Engineer: The target is the bacterial UPF0178 protein SAMN04488095_0751.

Target sequence: MILIDADACPVKTEITEVAIRRNIQAIFVAGSYLRVADHPLIRFFAAGDAFDAADDAIAEVARPGTVTITADILLAQRVIEKGGAALDPRGREFTPASIGDVVATRDLMHELRPGLEGQTGGQGGGPKPYAKADRANFKNALDRVLTRIARG

Starting binder sequence: GESPEEERRREMRELQRLVSRILDRLEPIFKAAERAVLAAGPPDAEEIVQAIRMAFLFIQVAYDEELERRQ

Backbone model:
């Protein structure tokens, strides 16, 4: 099962394509209505308007055999603690070690950031646009994670 | 005739379609329950609505686990 933190997710089409091709259910989770593909494997879940409602819903149902698509490090950590896999929209799989490294890097950037206002994440400027290569990389990463989960 | 592997794939697709039809029939019932709670306006309406939403999500997960087990 694929669980999607769908608010601001830039790869919804790519997730849908992989899910259908692999015959795997995908549930897009958001605070309020989001249009999804009309397909038996593709479903939408409205978690409600409360703060963190979508994150809480995903974390409650995450388990071995699920992969959660999210850019939120804290949600990814909660999913991994439940035995689920977590993958970001650029194709990076979260692990306990990589979560620690990302948090440490973010904290260091805050300490070293005089005059670097507006910079987010790693090196360079703000968020990069999603090119064809980024989308292909994400699809390949999702395929790898799903294959690993199917092996047990 | 159909191979055993082809038969299992066909049966799994049929089960997935059945599950999807069941979920499509359940969803409006859960949405109607959510609307009824909001219309009644109890002090804890949001908590009750959230419980109804989560119940439907757990049903979807339960069906997915059963389909996964049968594969």

Analyst: All structures and outcomes here are model predictions, and none is an experimental measurement.

Engineer: What does D24N+E27Q+E65S do to the starting binder?

Analyst: Predicted affinity decreases sharply. Binder D24 and E27, on helix 1, both form salt bridges with target R43, and their neutral replacements offer only hydrogen bonds. On helix 2, position 65 goes from packing against target R63 to hydrogen bonding with it. Removing three negative charges beside arginines probably costs attraction, though no mutation is tested alone. The starting design remains the baseline.

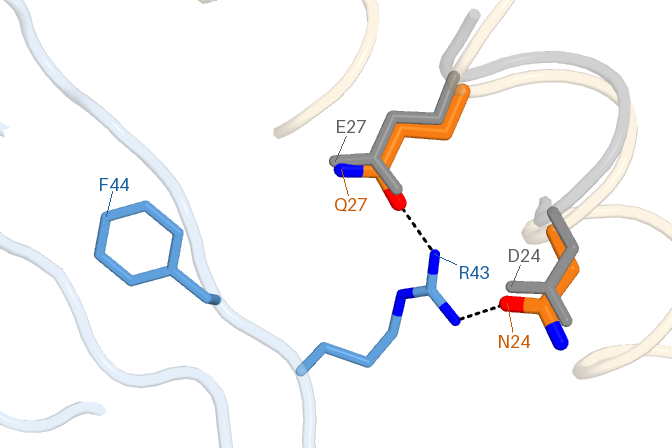
E27Q and D24N near target R43 and F44, with old side chains in gray, new ones in orange and target residues in blue. In every panel, a dashed line is a polar contact in that particular model; the text goes by what most predictions agree on, which may be fewer bonds.

Engineer: What about Q50G+E65L?

Analyst: This is expected to reduce affinity, so the baseline holds. Glycine at binder position 50 loses the hydrogen bond to the backbone of target A47, and it also tends to weaken helices. L65 extends its packing from target R63 to G65 and T66, but binder D64 and E68 lose their salt bridges with R63. The new contacts apparently fail to compensate.

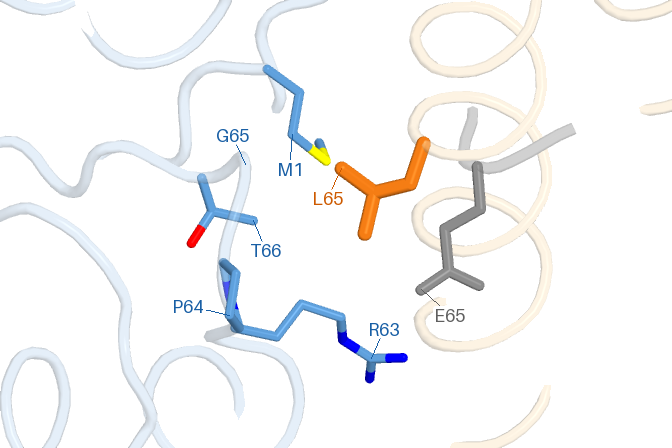
E65L with target M1, R63, P64, G65 and T66.

Engineer: And V61A on its own?

Analyst: The predicted effect is strongly negative, and we keep the baseline. Binder V61, on helix 2, rests against the target's M1 and V61. With alanine there, the binder cannot be placed reliably. Valine's two extra carbons likely fill a hydrophobic spot that anchors the helix.

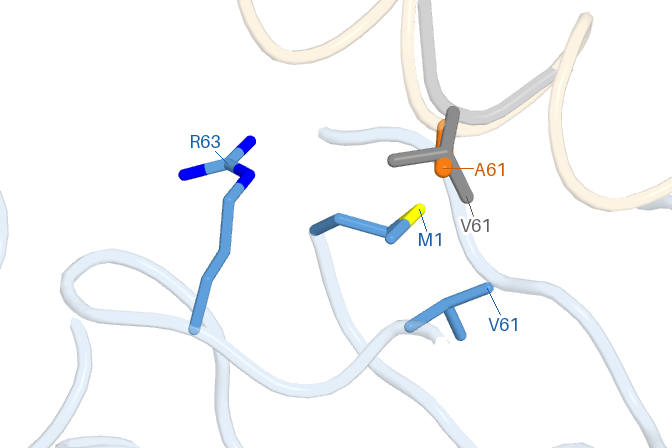
V61A beside target M1, V61 and R63.

Engineer: How does D24E+E27L+Q71L fare?

Analyst: Predicted affinity decreases greatly, leaving the baseline in place. The binding arrangement becomes uncertain, so new contacts are unknown. Binder position 24 keeps its charge but lengthens, while leucine at 27 cannot form a salt bridge with target R43. Disturbing that pair is a plausible cause, since the binder's terminal Q71 has no consistent contact to lose.

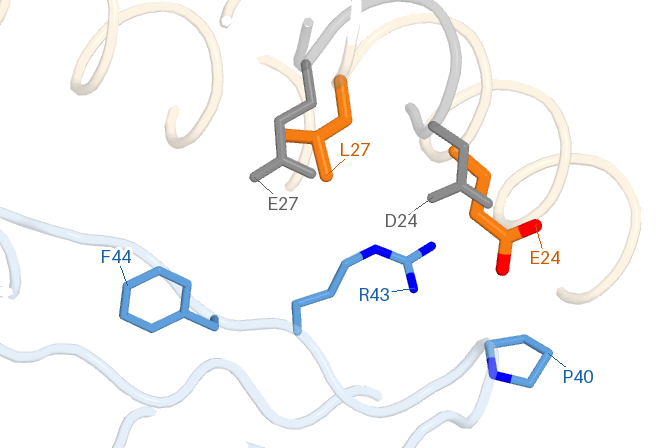
E27L and D24E near target P40, R43 and F44.

Engineer: What happens with M12N+S20P+D64A?

Analyst: Predicted affinity increases, and this variant becomes the baseline. Binder position 12 stays clear of the target. P20 still lies against target P40 but loses serine's hydrogen bond to its backbone. A64 gives up the salt bridge with target R63 and nestles against M1 and Q25. Nearby, binder E65 now touches target M1, while E68 and Q71 hydrogen bond to the backbones of target M1 and N23, respectively. A small residue at 64 may let this end of the binder settle better, although the credit belongs to the trio.

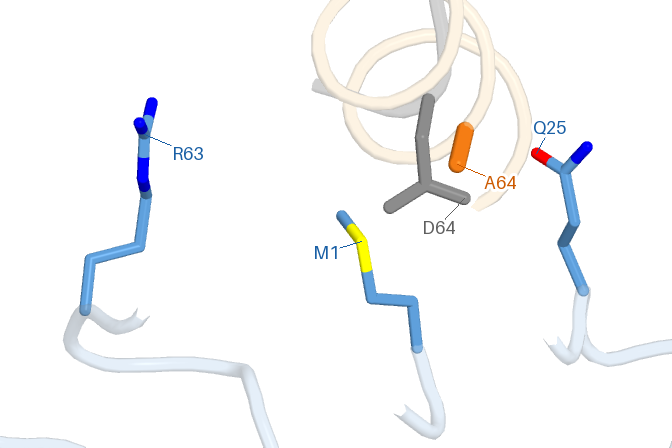
D64A with target M1, Q25 and R63.

Engineer: What does D24S do from there?

Analyst: It is expected to reduce affinity and is not kept. The binder's aspartate pairs with target R43, whereas the short, neutral serine only grazes it. This single mutation suggests that the salt bridge itself matters.

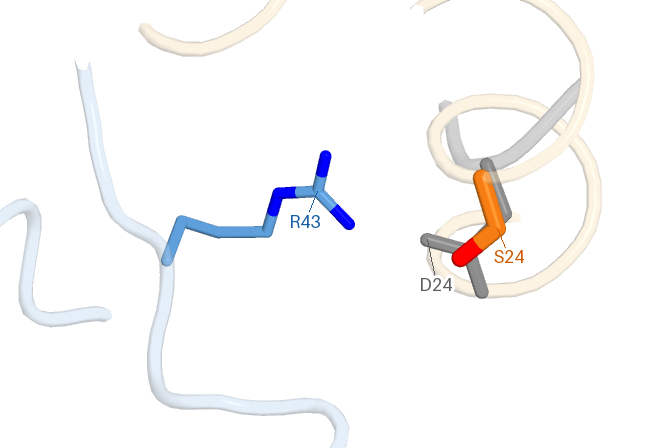
D24S next to target R43.

Engineer: How about Q16N+Q50N+A64Y?

Analyst: The predicted effect is negative, so the baseline is unchanged. Shortening the binder's two glutamines removes only faint contacts with target N23 and A47. Y64 reaches target Q25, I27 and R43 but leaves M1. Binder E65 also loses M1, and Q71 loses its hydrogen bond to target N23. The bulky ring may displace the end of helix 2.

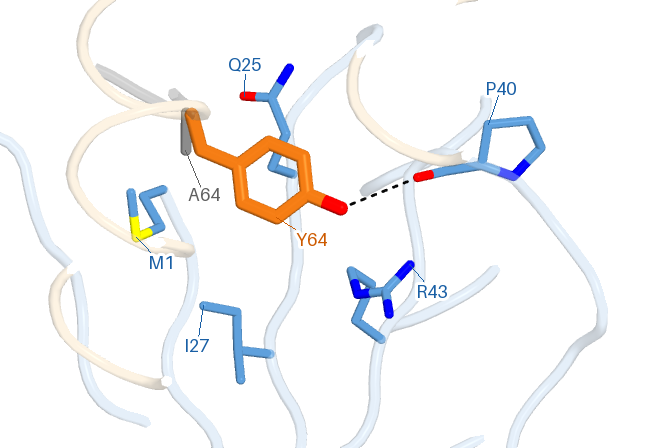
A64Y among target M1, Q25, I27, P40 and R43.

Engineer: And Q60I?

Analyst: This is expected to enhance affinity, making it the new baseline. The glutamine on binder helix 2 hydrogen bonds to target R43, while isoleucine packs against both I27 and R43. Binder F56 also gains contact with target F45, and R53 shifts from F45 to G48. Hydrophobic coverage of this strand surface seems to outweigh the losses, which include binder E27's salt bridge with R43.

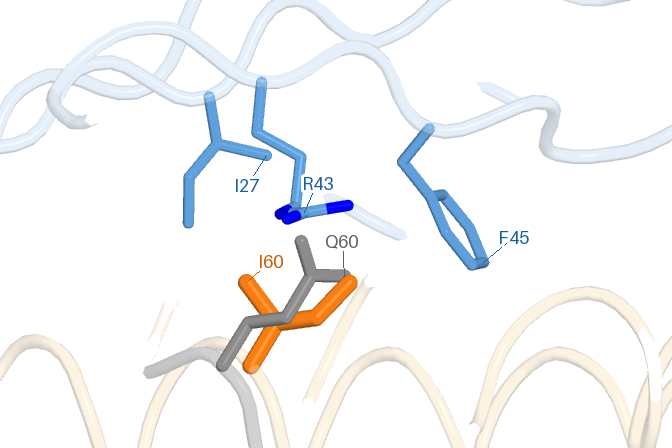
Q60I with target I27, R43 and F45.

Engineer: What comes of M54V?

Analyst: Predicted affinity is essentially unchanged, and methionine stays. Both binder side chains lie against A57 and E60 on a target helix. The smaller valine apparently covers enough of the same surface.

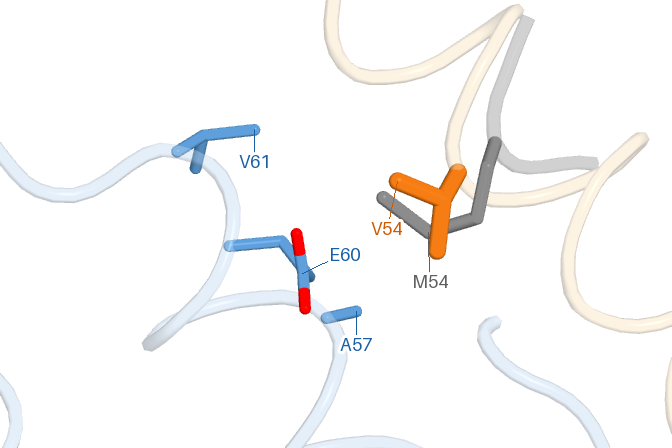
M54V near target A57, E60 and V61.

Engineer: What is the effect of L67D+E68K?

Analyst: A large decrease in predicted affinity rules this variant out. Binder position 67 loses only a marginal contact with target Q25. E68 packs against target M1 and hydrogen bonds to its backbone, but K68 lies against A150 instead. Binder F56 and E65 also lose contact with target F45 and M1, respectively. Lysine cannot accept a hydrogen bond as glutamate does, which may explain part of the drop.

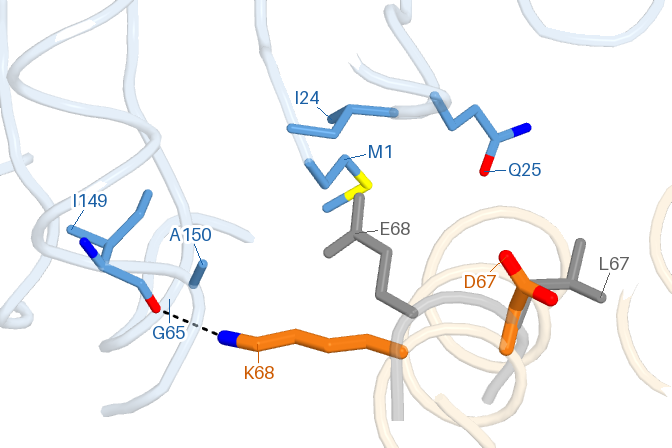
E68K and L67D with target M1, I24, Q25, G65, I149 and A150.

Engineer: What about P20A+L23I?

Analyst: The predicted effect is positive, and both mutations enter the baseline. Binder A20 keeps contact with target P40, though a backbone hydrogen bond to R43 disappears. I23 rests on target R43 as leucine does. Further along helix 1, binder N12 gains a hydrogen bond to target N23, and Q16 regains contact with L41. Replacing proline may give a more regular helix, but the two mutations cannot be separated.

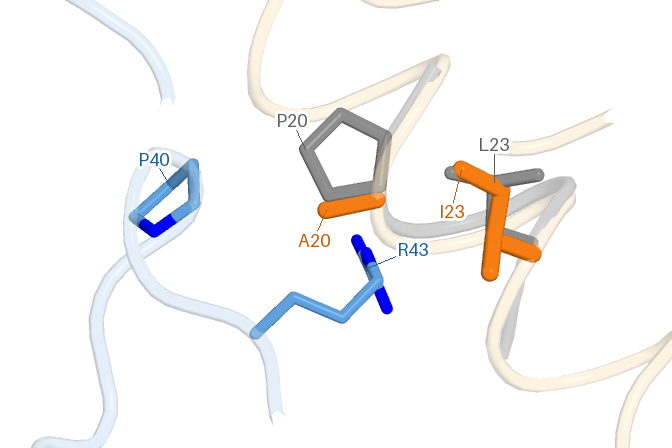
P20A and L23I beside target P40 and R43.

Engineer: Does I23V change anything?

Analyst: The predicted effect is neutral, so the binder keeps isoleucine. Valine still packs against target R43, suggesting that the extra carbon contributes little.

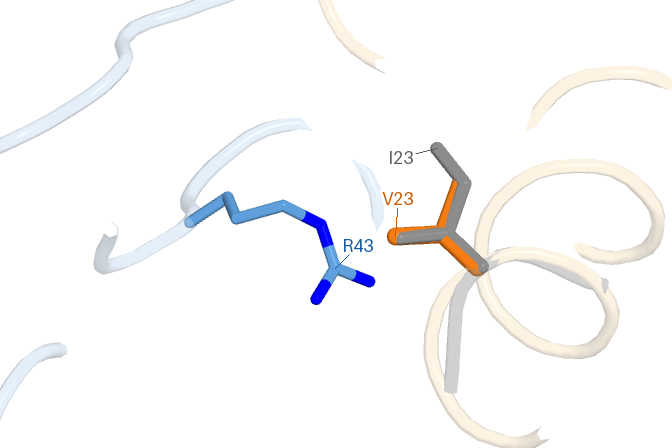
I23V against target R43.

Engineer: How does L57I+E65K+L67H turn out?

Analyst: It is expected to reduce affinity severely, and the baseline stands. No dependable bound structure emerges. Binder L57 sits against target F45, A57 and V61, where isoleucine's different branching may fit poorly. Binder E65 by now forms a salt bridge with target R63, which would likely repel lysine. L67 only brushes target Q25, so the other two mutations are likelier causes.

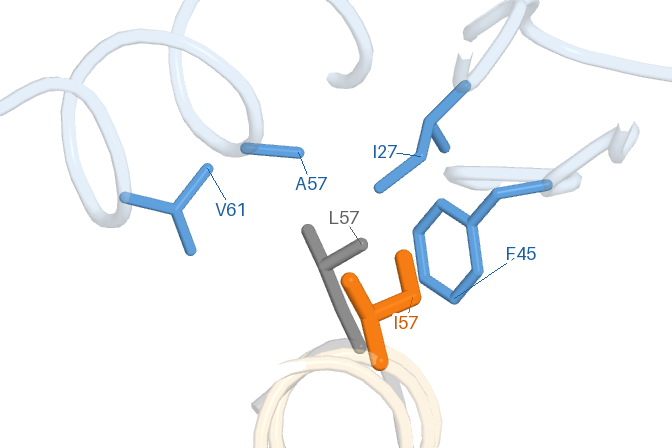
L57I, overlaid on the baseline's pose, with target I27, F45, A57 and V61.

Engineer: And L57V+E65I?

Analyst: Predicted affinity decreases steeply, again without a trustworthy binding arrangement, and neither mutation is kept. Valine shortens the binder's reach toward target F45, A57 and V61, while isoleucine cannot pair with target R63. Both also favor helices less than the residues they replace. Since positions 57 and 65 again change together, either could be responsible.

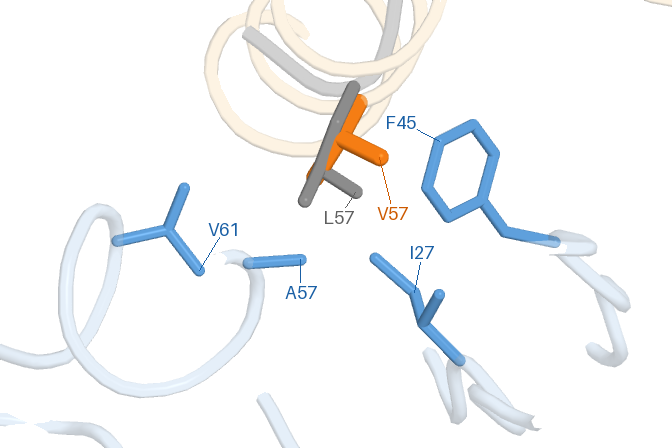
L57V near target I27, F45, A57 and V61.

Engineer: What does I60L do?

Analyst: Predicted affinity stays about level, and I60 remains in the baseline. The binder's leucine keeps contact with target I27 and trades R43 for F45. This spot appears to accept either hydrophobic shape.

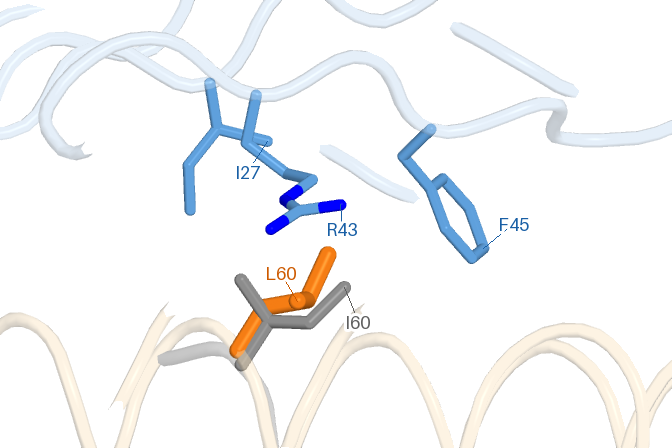
I60L with target I27, R43 and F45.

Engineer: What about I60R+E68N?

Analyst: The predicted effect is heavily negative, so the baseline stays. Binder R60 hydrogen bonds to the backbone of target F44 but abandons the packing against I27 and R43, and it brings positive charge near that arginine. N68 loses the hydrogen bond to target M1 and scarcely reaches it. The contacts of binder F56 with target F45 and of binder E65 with target M1 also vanish. Both mutations plausibly contribute.

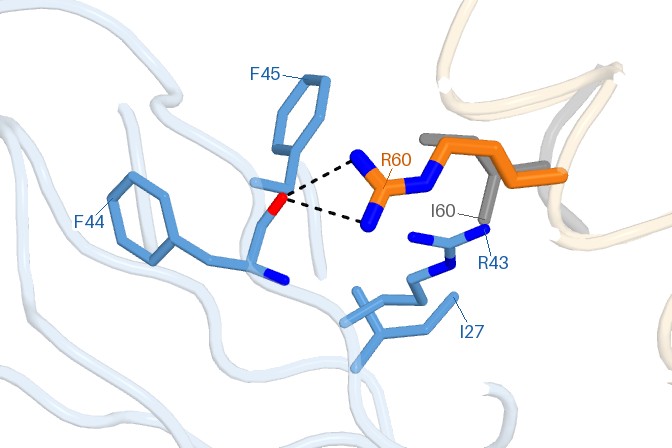
I60R among target I27, R43, F44 and F45.

Engineer: And I23R+R53Q+F56L?

Analyst: Predicted affinity decreases drastically, and we retain the baseline. The binder's placement is too uncertain to read new contacts. In the baseline, binder I23, R53 and F56 lie against target R43, G48 and F45, respectively. Arginine at 23 could repel R43, and leucine at 56 removes an aromatic partner for F45, but the individual effects are unresolved.

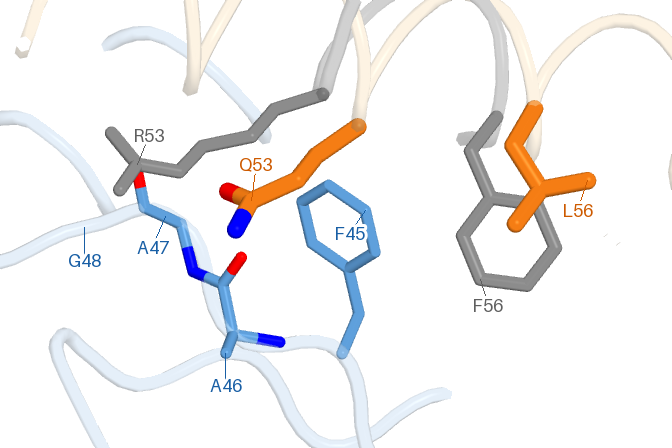
R53Q and F56L, overlaid on the baseline's pose, with target F45, A46, A47 and G48.

Engineer: Which design is best overall?

Analyst: The one carrying M12N+S20A+L23I+Q60I+D64A. Its predicted affinity is far higher than the starting binder's, and its interface is modelled with confidence.

Final binder sequence: GESPEEERRRENRELQRLVARIIDRLEPIFKAAERAVLAAGPPDAEEIVQAIRMAFLFIIVAYAEELERRQ

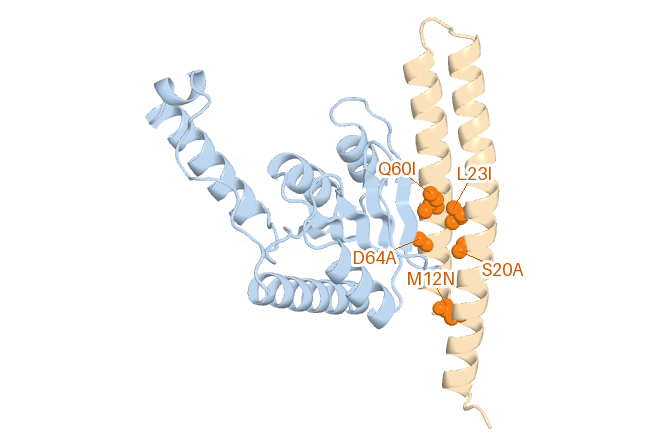
The final complex, with the target in pale blue, the binder in pale orange and side chains that differ from the start as orange spheres.

Engineer: So what does this target want from a binder?

Analyst: The predictions favor a hydrophobic face on helix 2 covering target M1, I27, F45, A57 and V61. Single mutations give the clearest support for valine at binder position 61 and isoleucine or leucine at 60, while 54 accepts methionine or valine. Binder F56, L57 and a small A64 also appear well suited, though they change only alongside other positions.

Around that face, the predictions favor acidic binder residues: D24 for target R43, and, less certainly, E65 for target R63 and E68 for the backbone of target M1. On helix 1, they favor alanine at 20 against target P40 and a hydrophobic residue such as isoleucine or valine at 23 against R43.

They argue against shrinking binder V61 or removing the charge of D24. More tentatively, they disfavor isoleucine or valine at binder position 57, a bulky ring at 64, and positive charge at 23, 60, 65 or 68.